# Fitting a nanobody to PerR

A glycine, with no side chain to cover its backbone, sits amid leucine, tyrosine and arginine side chains at this site on PerR, a bacterial peroxide-responsive repressor. All structures and binding effects described here are predicted by computer, not measured in a laboratory.

Target sequence: MRTLKYSRQRESIKEFLDSRTDHPTAVTVYHNMQKVYPNISLGTVYRNLSLLTELGEINRISTEEGGDRFDAVTTPHDHFYCRQCHNLLDIKIHSSSRIRADVSEEFPGKIESYTTLFRGICEECLSKNQIKSKK

Starting nanobody: EVQLVESGGGLVQPGGSLRLSCAASGGNANLDDIGWFRQAPGKEREFVAAIIVSYYLRAYADSVKGRFTISADNSKNTAYLQMNSLKPEDTAVYYCAKEDDDDEYDWGQGTLVTVSS

Modelled complex:
Amino acid sequence: MRTLKYSRQRESIKEFLDSRTDHPTAVTVYHNMQKVYPNISLGTVYRNLSLLTELGEINRISTEEGGDRFDAVTTPHDHFYCRQCHNLLDIKIHSSSRIRADVSEEFPGKIESYTTLFRGICEECLSKNQIKSKK
Amino acid sequence: EVQLVESGGGLVQPGGSLRLSCAASGGNANLDDIGWFRQAPGKEREFVAAIIVSYYLRAYADSVKGRFTISADNSKNTAYLQMNSLKPEDTAVYYCAKEDDDDEYDWGQGTLVTVSS
């Protein structure tokens, strides 16, 4: 079993992420940690985010553009990335149990979790595109 | 133990440019997590920019975004701060900082930048 030292900085990062749902970047987390720890390094923040991810206390969500987003909600859920506005949105898939069942029929391994990332154009951007096309 | 030496400071007119250098030597001189800070007379030290070279992550204070660029060259163990469109309020002693053993930055001695007409 891996034993971790208590870190007030790591706890502060976790608390910051727990208070929000907007999937912040590492740089956003860093700027907020500087308010409490003026001399904290960017590397310390990034290593703590990586450690919290490794421990399963947060999720790291990779985007197509290469920037990582962080999410304190670790229960399985899914995301949608809009290629037009670049927002990362939470979505709900009503048939997730069927997806696991279908995979289990053909894959003899033990499935412990899955997530999906959909890519496309979000409802807000579609509405803006339709308005422009009606002109 | 790592030693940091800043250079490139000086007197420049508003709107001008300077490039600061931070040479690392001794100890673990390899540059990955490097920061630039500044301190104006009578004020507290404030953050300017930071970089993690291995992850291509850069962070800037709002007051310098779009004007300053942090970079590093590990073939020379040197970090840089390119400062463009300088303003009188950028006048300060500039310090580079490298993370060492305690998850906080260790500091250089500083280089003075004066922006004045």

Numbering runs sequentially along each chain, not by an antibody scheme. Each design is made from, and compared with, the template: the best design so far.

Initially, the binder's CDR2 and framework F47 cover target V27, Y30, L42 and Y46, while acidic residues in CDR1 and CDR3 meet target S41, G43, T44 and R47.

## The CDR1 and CDR3 loops

Problem: What does E104G do in CDR3?

Solution: Predicted binding is essentially unchanged, and the template stays. The glutamate only grazes target Q9 and N39, and glycine makes no lasting contact. Binder Y105 gains contacts with target N39 while binder D103 loses its salt bridge to target R47, possibly an even trade.

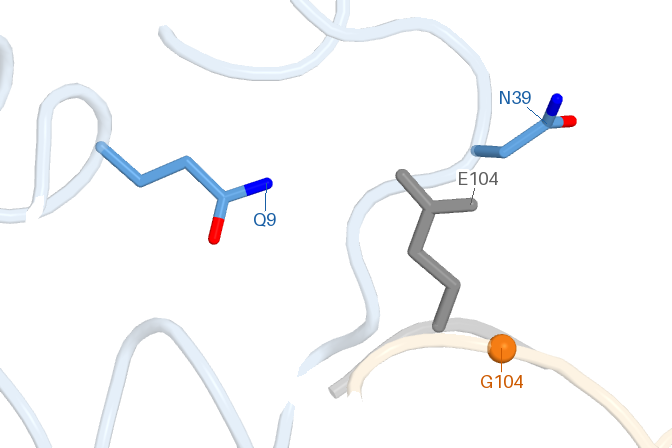
E104G near target Q9 and N39, with the old side chain gray, the new orange and target residues blue. Each close-up shows one of several predicted models, with close polar atoms joined by dashes; some don't hold up in repeat predictions, and the text doesn't count them.

Problem: What happens when D33W in CDR1 joins E99T in CDR3?

Solution: Predicted binding is much weaker. Both acids hydrogen-bond to target S41 in the template, and binder E99 pairs with target R47. The variant cannot be placed reliably. Lost charge or tryptophan's bulk could be responsible.

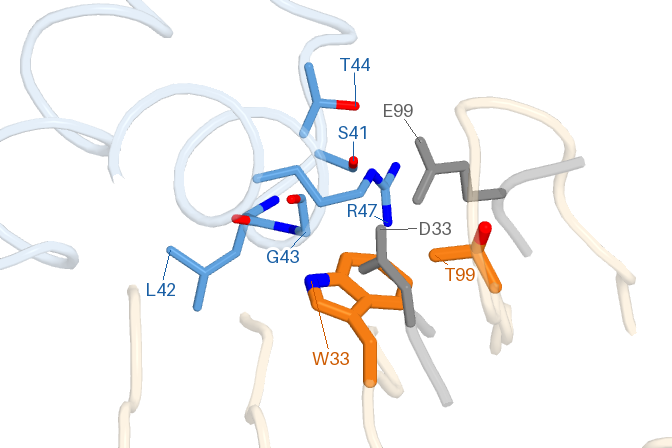
D33W and E99T with target S41, G43, T44 and R47.

Problem: How does A29P in CDR1 fare alongside E104G?

Solution: This design is a better predicted binder and becomes the template. Neither new residue holds a target contact, but binder D33 gains a salt bridge to target R47, and binder A50 meets target Y30. Since E104G alone is neutral, proline appears to make the difference here, perhaps by stiffening CDR1.

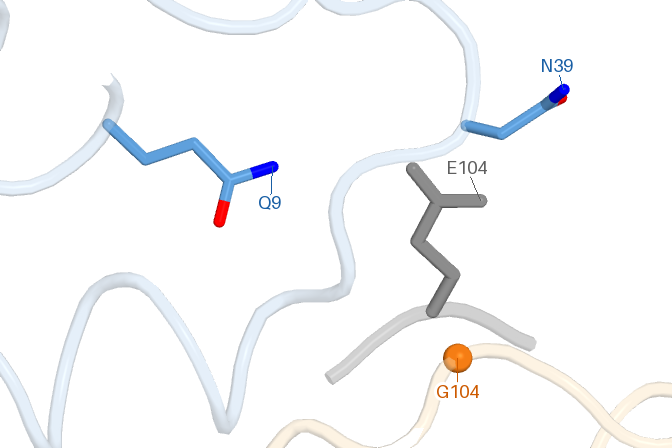
E104G with target Q9 and N39.

## Around target G43 and Y46

Problem: What follows from I52F in CDR2?

Solution: Predicted binding is greatly reduced. Phenylalanine lies against target L42, G43 and Y46, as isoleucine does, but the nanobody shifts and its D33 loses hydrogen bonds to target S41 and G43. The ring may be too bulky for the original fit.

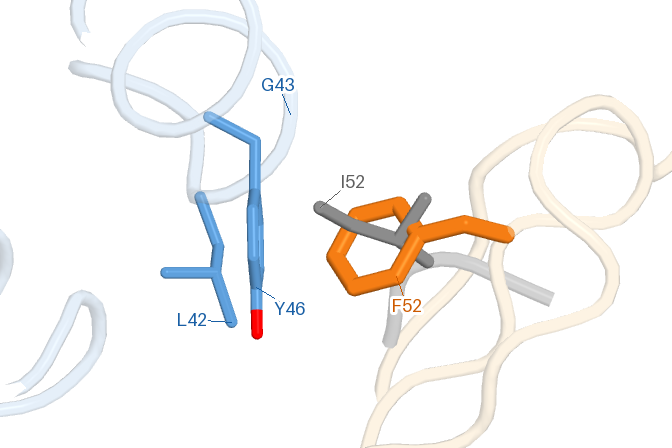
I52F with target L42, G43 and Y46.

Problem: Does the CDR3 substitution D100N matter?

Solution: It gives a poorer predicted binder. Neither the acid nor the amide touches the target steadily, yet binder D33 loses its salt bridge to target R47. The effect seems indirect, perhaps through loop shape or reduced negative charge.

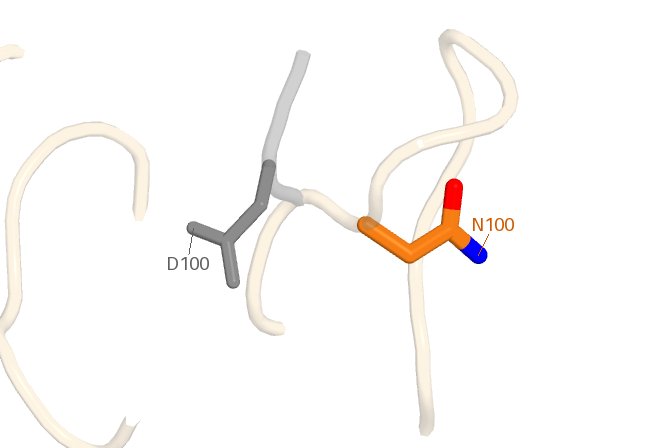
D100N, with the old binder overlaid on the new pose and no target residue close enough to draw.

Problem: What comes of pairing D33S in CDR1 with A59I in CDR2?

Solution: Predicted binding is about the same, so the template is kept. Serine gives up aspartate's hydrogen bonds and salt bridge, and isoleucine only brushes target V27 and L42, where alanine fits closely. The nanobody shifts, bringing its framework F37 onto target Y30 and its F47 onto target V27 and L42, which may compensate.

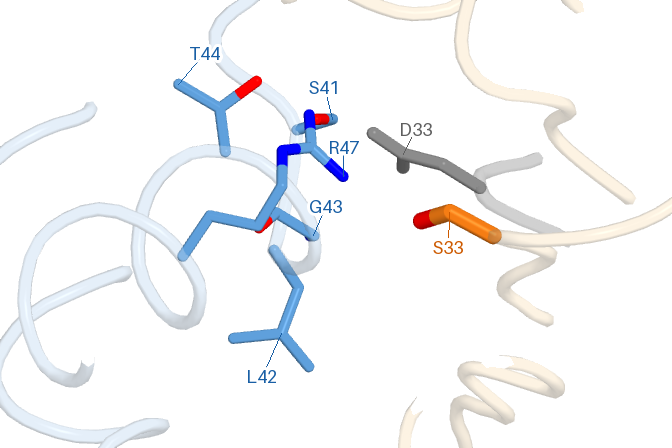
D33S with target S41, G43 and R47.

Problem: How do D33L in CDR1 and I52V in CDR2 perform together?

Solution: The design is a far poorer predicted binder, with no dependable placement. Leucine cannot reproduce aspartate's polar bonds to target S41, G43 and R47, and valine offers less surface to target L42 and Y46. Either may contribute.

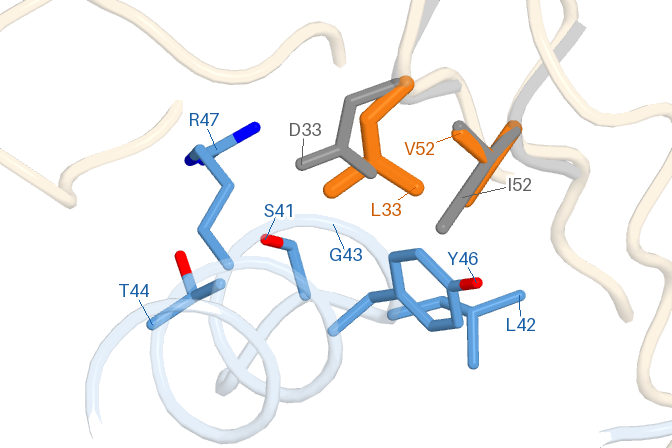
D33L and I52V, overlaid on the earlier pose, with target S41, L42, G43, Y46 and R47.

Problem: What about I52K in CDR2 with D101Y in CDR3?

Solution: Predicted binding is weaker. Lysine loses isoleucine's contact with target Y46 and brings positive charge near target R47, whose salt bridge to binder D33 disappears. Binder position 101 only skims that arginine before and after. Repulsion is plausible, though neither substitution is tested alone.

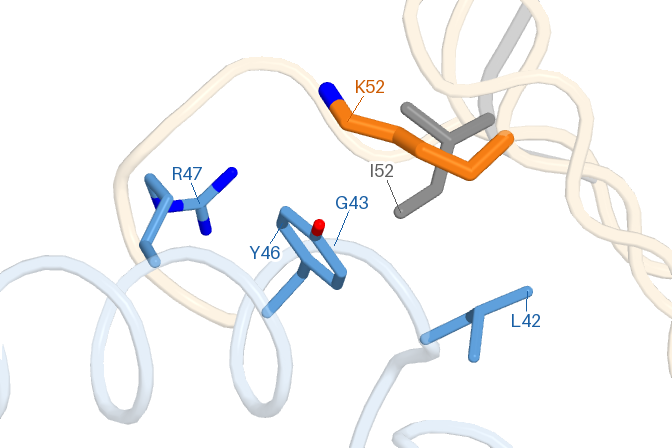
I52K with target L42, G43, Y46 and R47.

Problem: What is the effect of Y55F in CDR2?

Solution: Predicted binding holds level, and the template stands. Both rings rest against target Y46, suggesting that the binder's hydroxyl adds little.

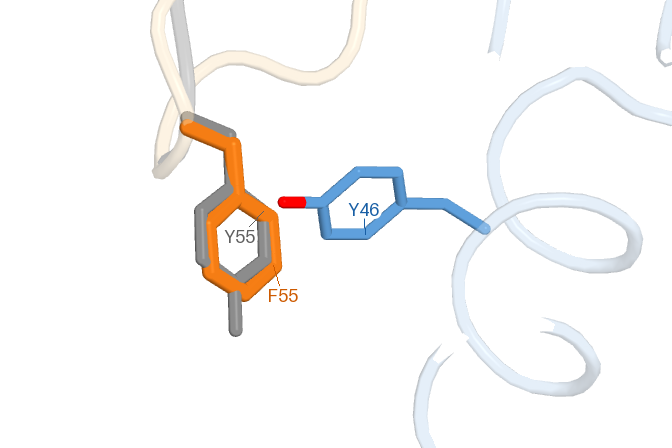
Y55F with target Y46.

Problem: How does D33S behave alone?

Solution: Predicted binding is reduced. Serine barely reaches target G43, losing the hydrogen bonds to that backbone and to target S41, along with the salt bridge to target R47. Binder D103 picks up a bridge to the arginine, apparently not enough. The earlier neutral result may depend on A59I and the shifted pose.

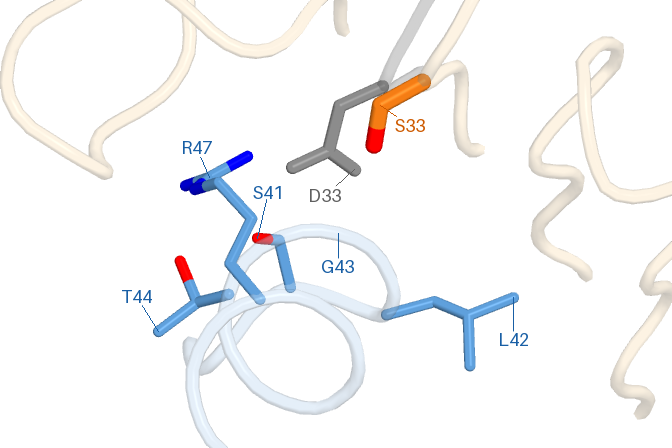
D33S with target S41, G43 and R47.

Problem: What does I52L change in CDR2?

Solution: Predicted binding is improved, and this design becomes the template. Leucine touches the same target residues, L42, G43 and Y46, while binder L57 and A59 lose some packing. The contacts do not explain the gain, though moving the side chain's branch outward may ease the fit.

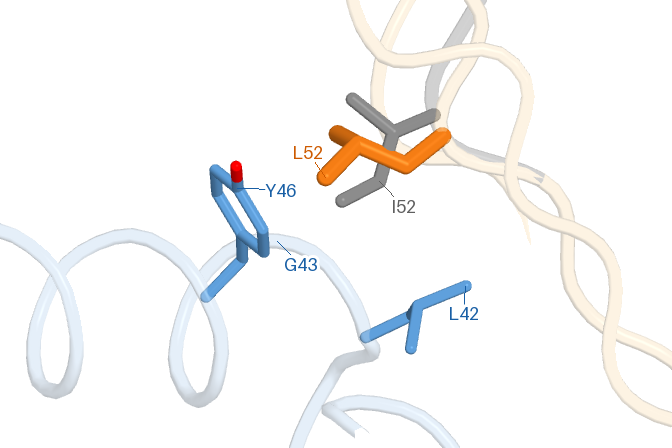
I52L with target L42, G43 and Y46.

Problem: Where do L52I and Y55I, both in CDR2, lead?

Solution: They yield a poorer predicted binder. Both positions keep their target partners, but binder D33 loses its salt bridge to target R47. Undoing the favorable leucine could account for the decline, so the role of Y55I is unclear.

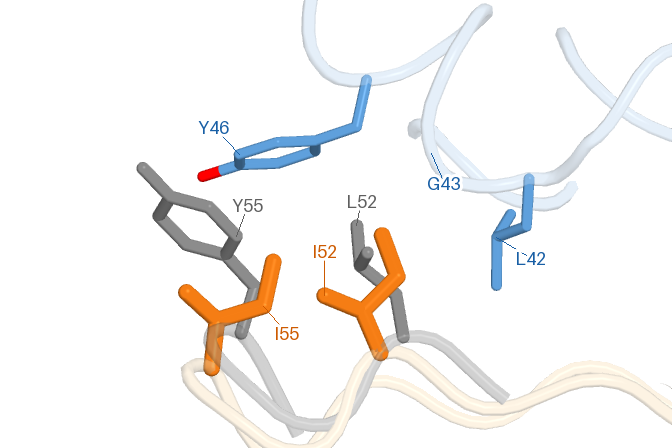
L52I and Y55I with target L42, G43 and Y46.

## The flanks near target Y30 and T44

Problem: How does the interface respond to L57Y in CDR2?

Solution: Predicted binding is weaker. Tyrosine keeps leucine's contact with target Y46, but the nanobody moves, and packing is lost between binder D33 and target G43 and between binder A50 and target Y30. The larger side chain may force that rearrangement.

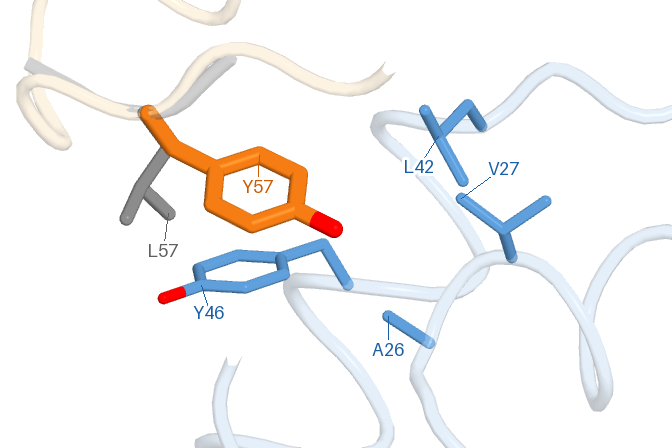
L57Y, with the old binder overlaid on the new pose, near target A26, V27, L42 and Y46.

Problem: What does shortening a CDR3 acid with E99D do?

Solution: Predicted binding is effectively unchanged, and the template remains. Aspartate keeps glutamate's contact with target S41 and adds hydrogen bonds to target S41 and T44. Such bonds may merely replace those made with water.

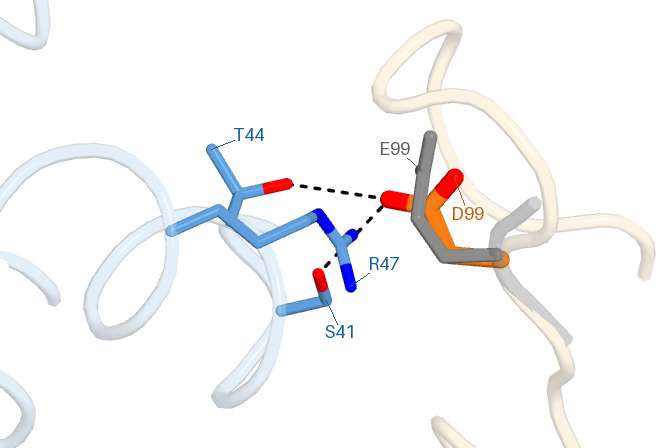
E99D with target S41, T44 and R47.

Problem: What results from Y55H and A59S in CDR2?

Solution: The design is neither a better nor a poorer predicted binder, and is not carried forward. Histidine takes over tyrosine's contact with target Y46. Serine stays against target Y30, like alanine, and adds a hydrogen bond to target H31. Keeping a ring and a small residue may preserve the fit.

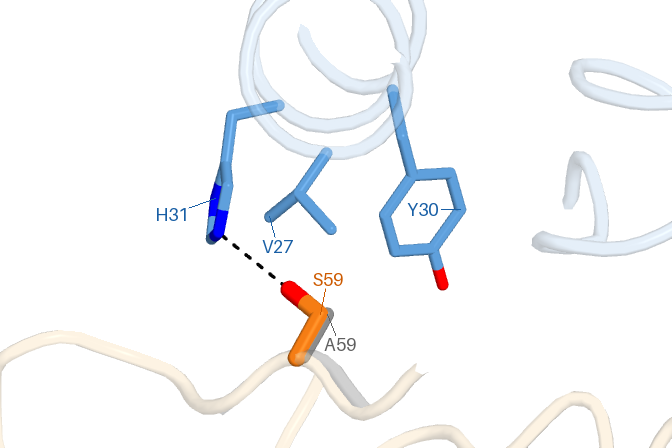
A59S with target V27, Y30 and H31.

Problem: And Y55L with A59L, at the same positions?

Solution: Predicted binding is reduced. Binder L55 still meets target Y46, but position 59 leaves target Y30 for L42, Y46 and G66. The pose changes, and binder D33 loses its hydrogen bonds. Extra bulk at 59 may drive the movement, although the two substitutions are not separated.

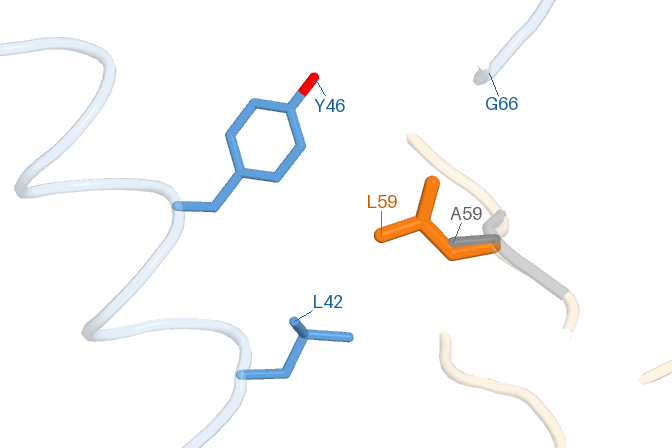
A59L, with the old binder overlaid on the new pose, near target L42, Y46 and G66.

Problem: How does D33L in CDR1 combine with A59H in CDR2?

Solution: Predicted binding is far weaker, and no trustworthy pose emerges. Leucine removes the acid that engages target S41, G43 and R47, while histidine adds bulk where alanine meets target Y30. Both could hurt.

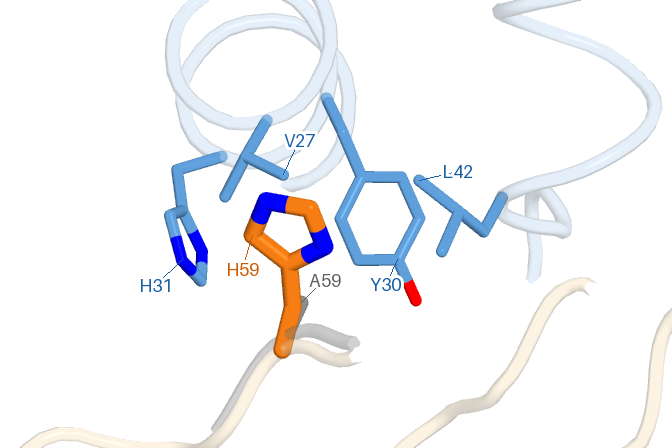
A59H, overlaid on the earlier pose, with target V27, Y30, H31 and L42.

Problem: What happens when CDR3 carries both E99D and D100N?

Solution: The result is a poorer predicted binder. Binder D99 gains a hydrogen bond to target S41 and a salt bridge to target R47, but position 100 loses its faint touch on that arginine, and binder D102 loses its bonds to target T44 and R47. Because E99D alone is neutral and D100N alone is unfavorable in an earlier template, D100N is the likelier cause.

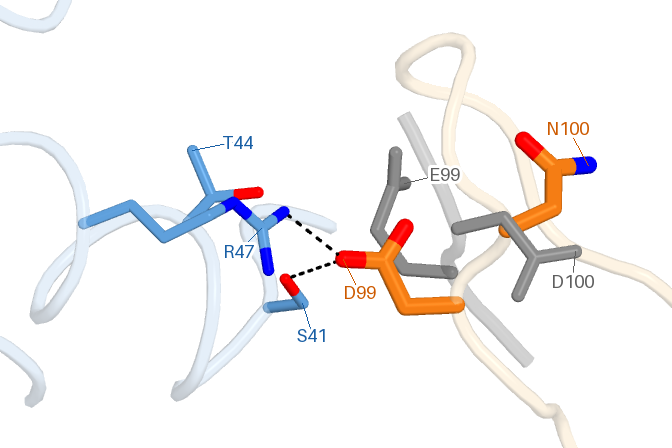
E99D and D100N with target S41, T44 and R47.

## The whole interface

The best design carries A29P, I52L and E104G. It is a far better predicted binder than the starting nanobody, and its interface is modelled with moderate confidence.

Final sequence: EVQLVESGGGLVQPGGSLRLSCAASGGNPNLDDIGWFRQAPGKEREFVAAILVSYYLRAYADSVKGRFTISADNSKNTAYLQMNSLKPEDTAVYYCAKEDDDDGYDWGQGTLVTVSS

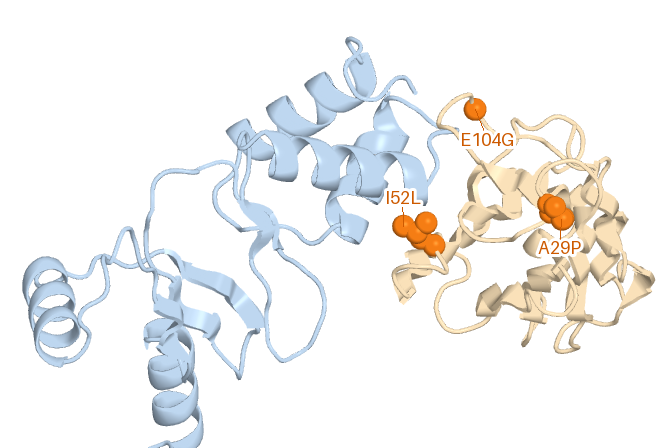
The final complex, with the target pale blue, the binder pale orange and the substitutions A29P, I52L and E104G as orange spheres.

The predictions favor a binder that offers acids to PerR's polar patch and closely fitted nonpolar groups beside it. Binder D33 is central, bonding to target S41, the G43 backbone and R47. In CDR3, D102 engages target T44 and R47, and D103 pairs with target R2. Either acid serves at binder position 99, while P29 and D100 appear to help indirectly.

Against target L42 and Y46, the preferred binder residue at 52 is leucine, supported by leucine at 57 and a ring at 55. Binder F47, A50 and a small residue at 59 cover target Y30. The predictions argue against phenylalanine at binder position 52, tyrosine at 57 and asparagine at 100. On the evidence of paired substitutions only, they also discourage bulky nonpolar residues at 33, lysine at 52, and leucine or histidine at 59.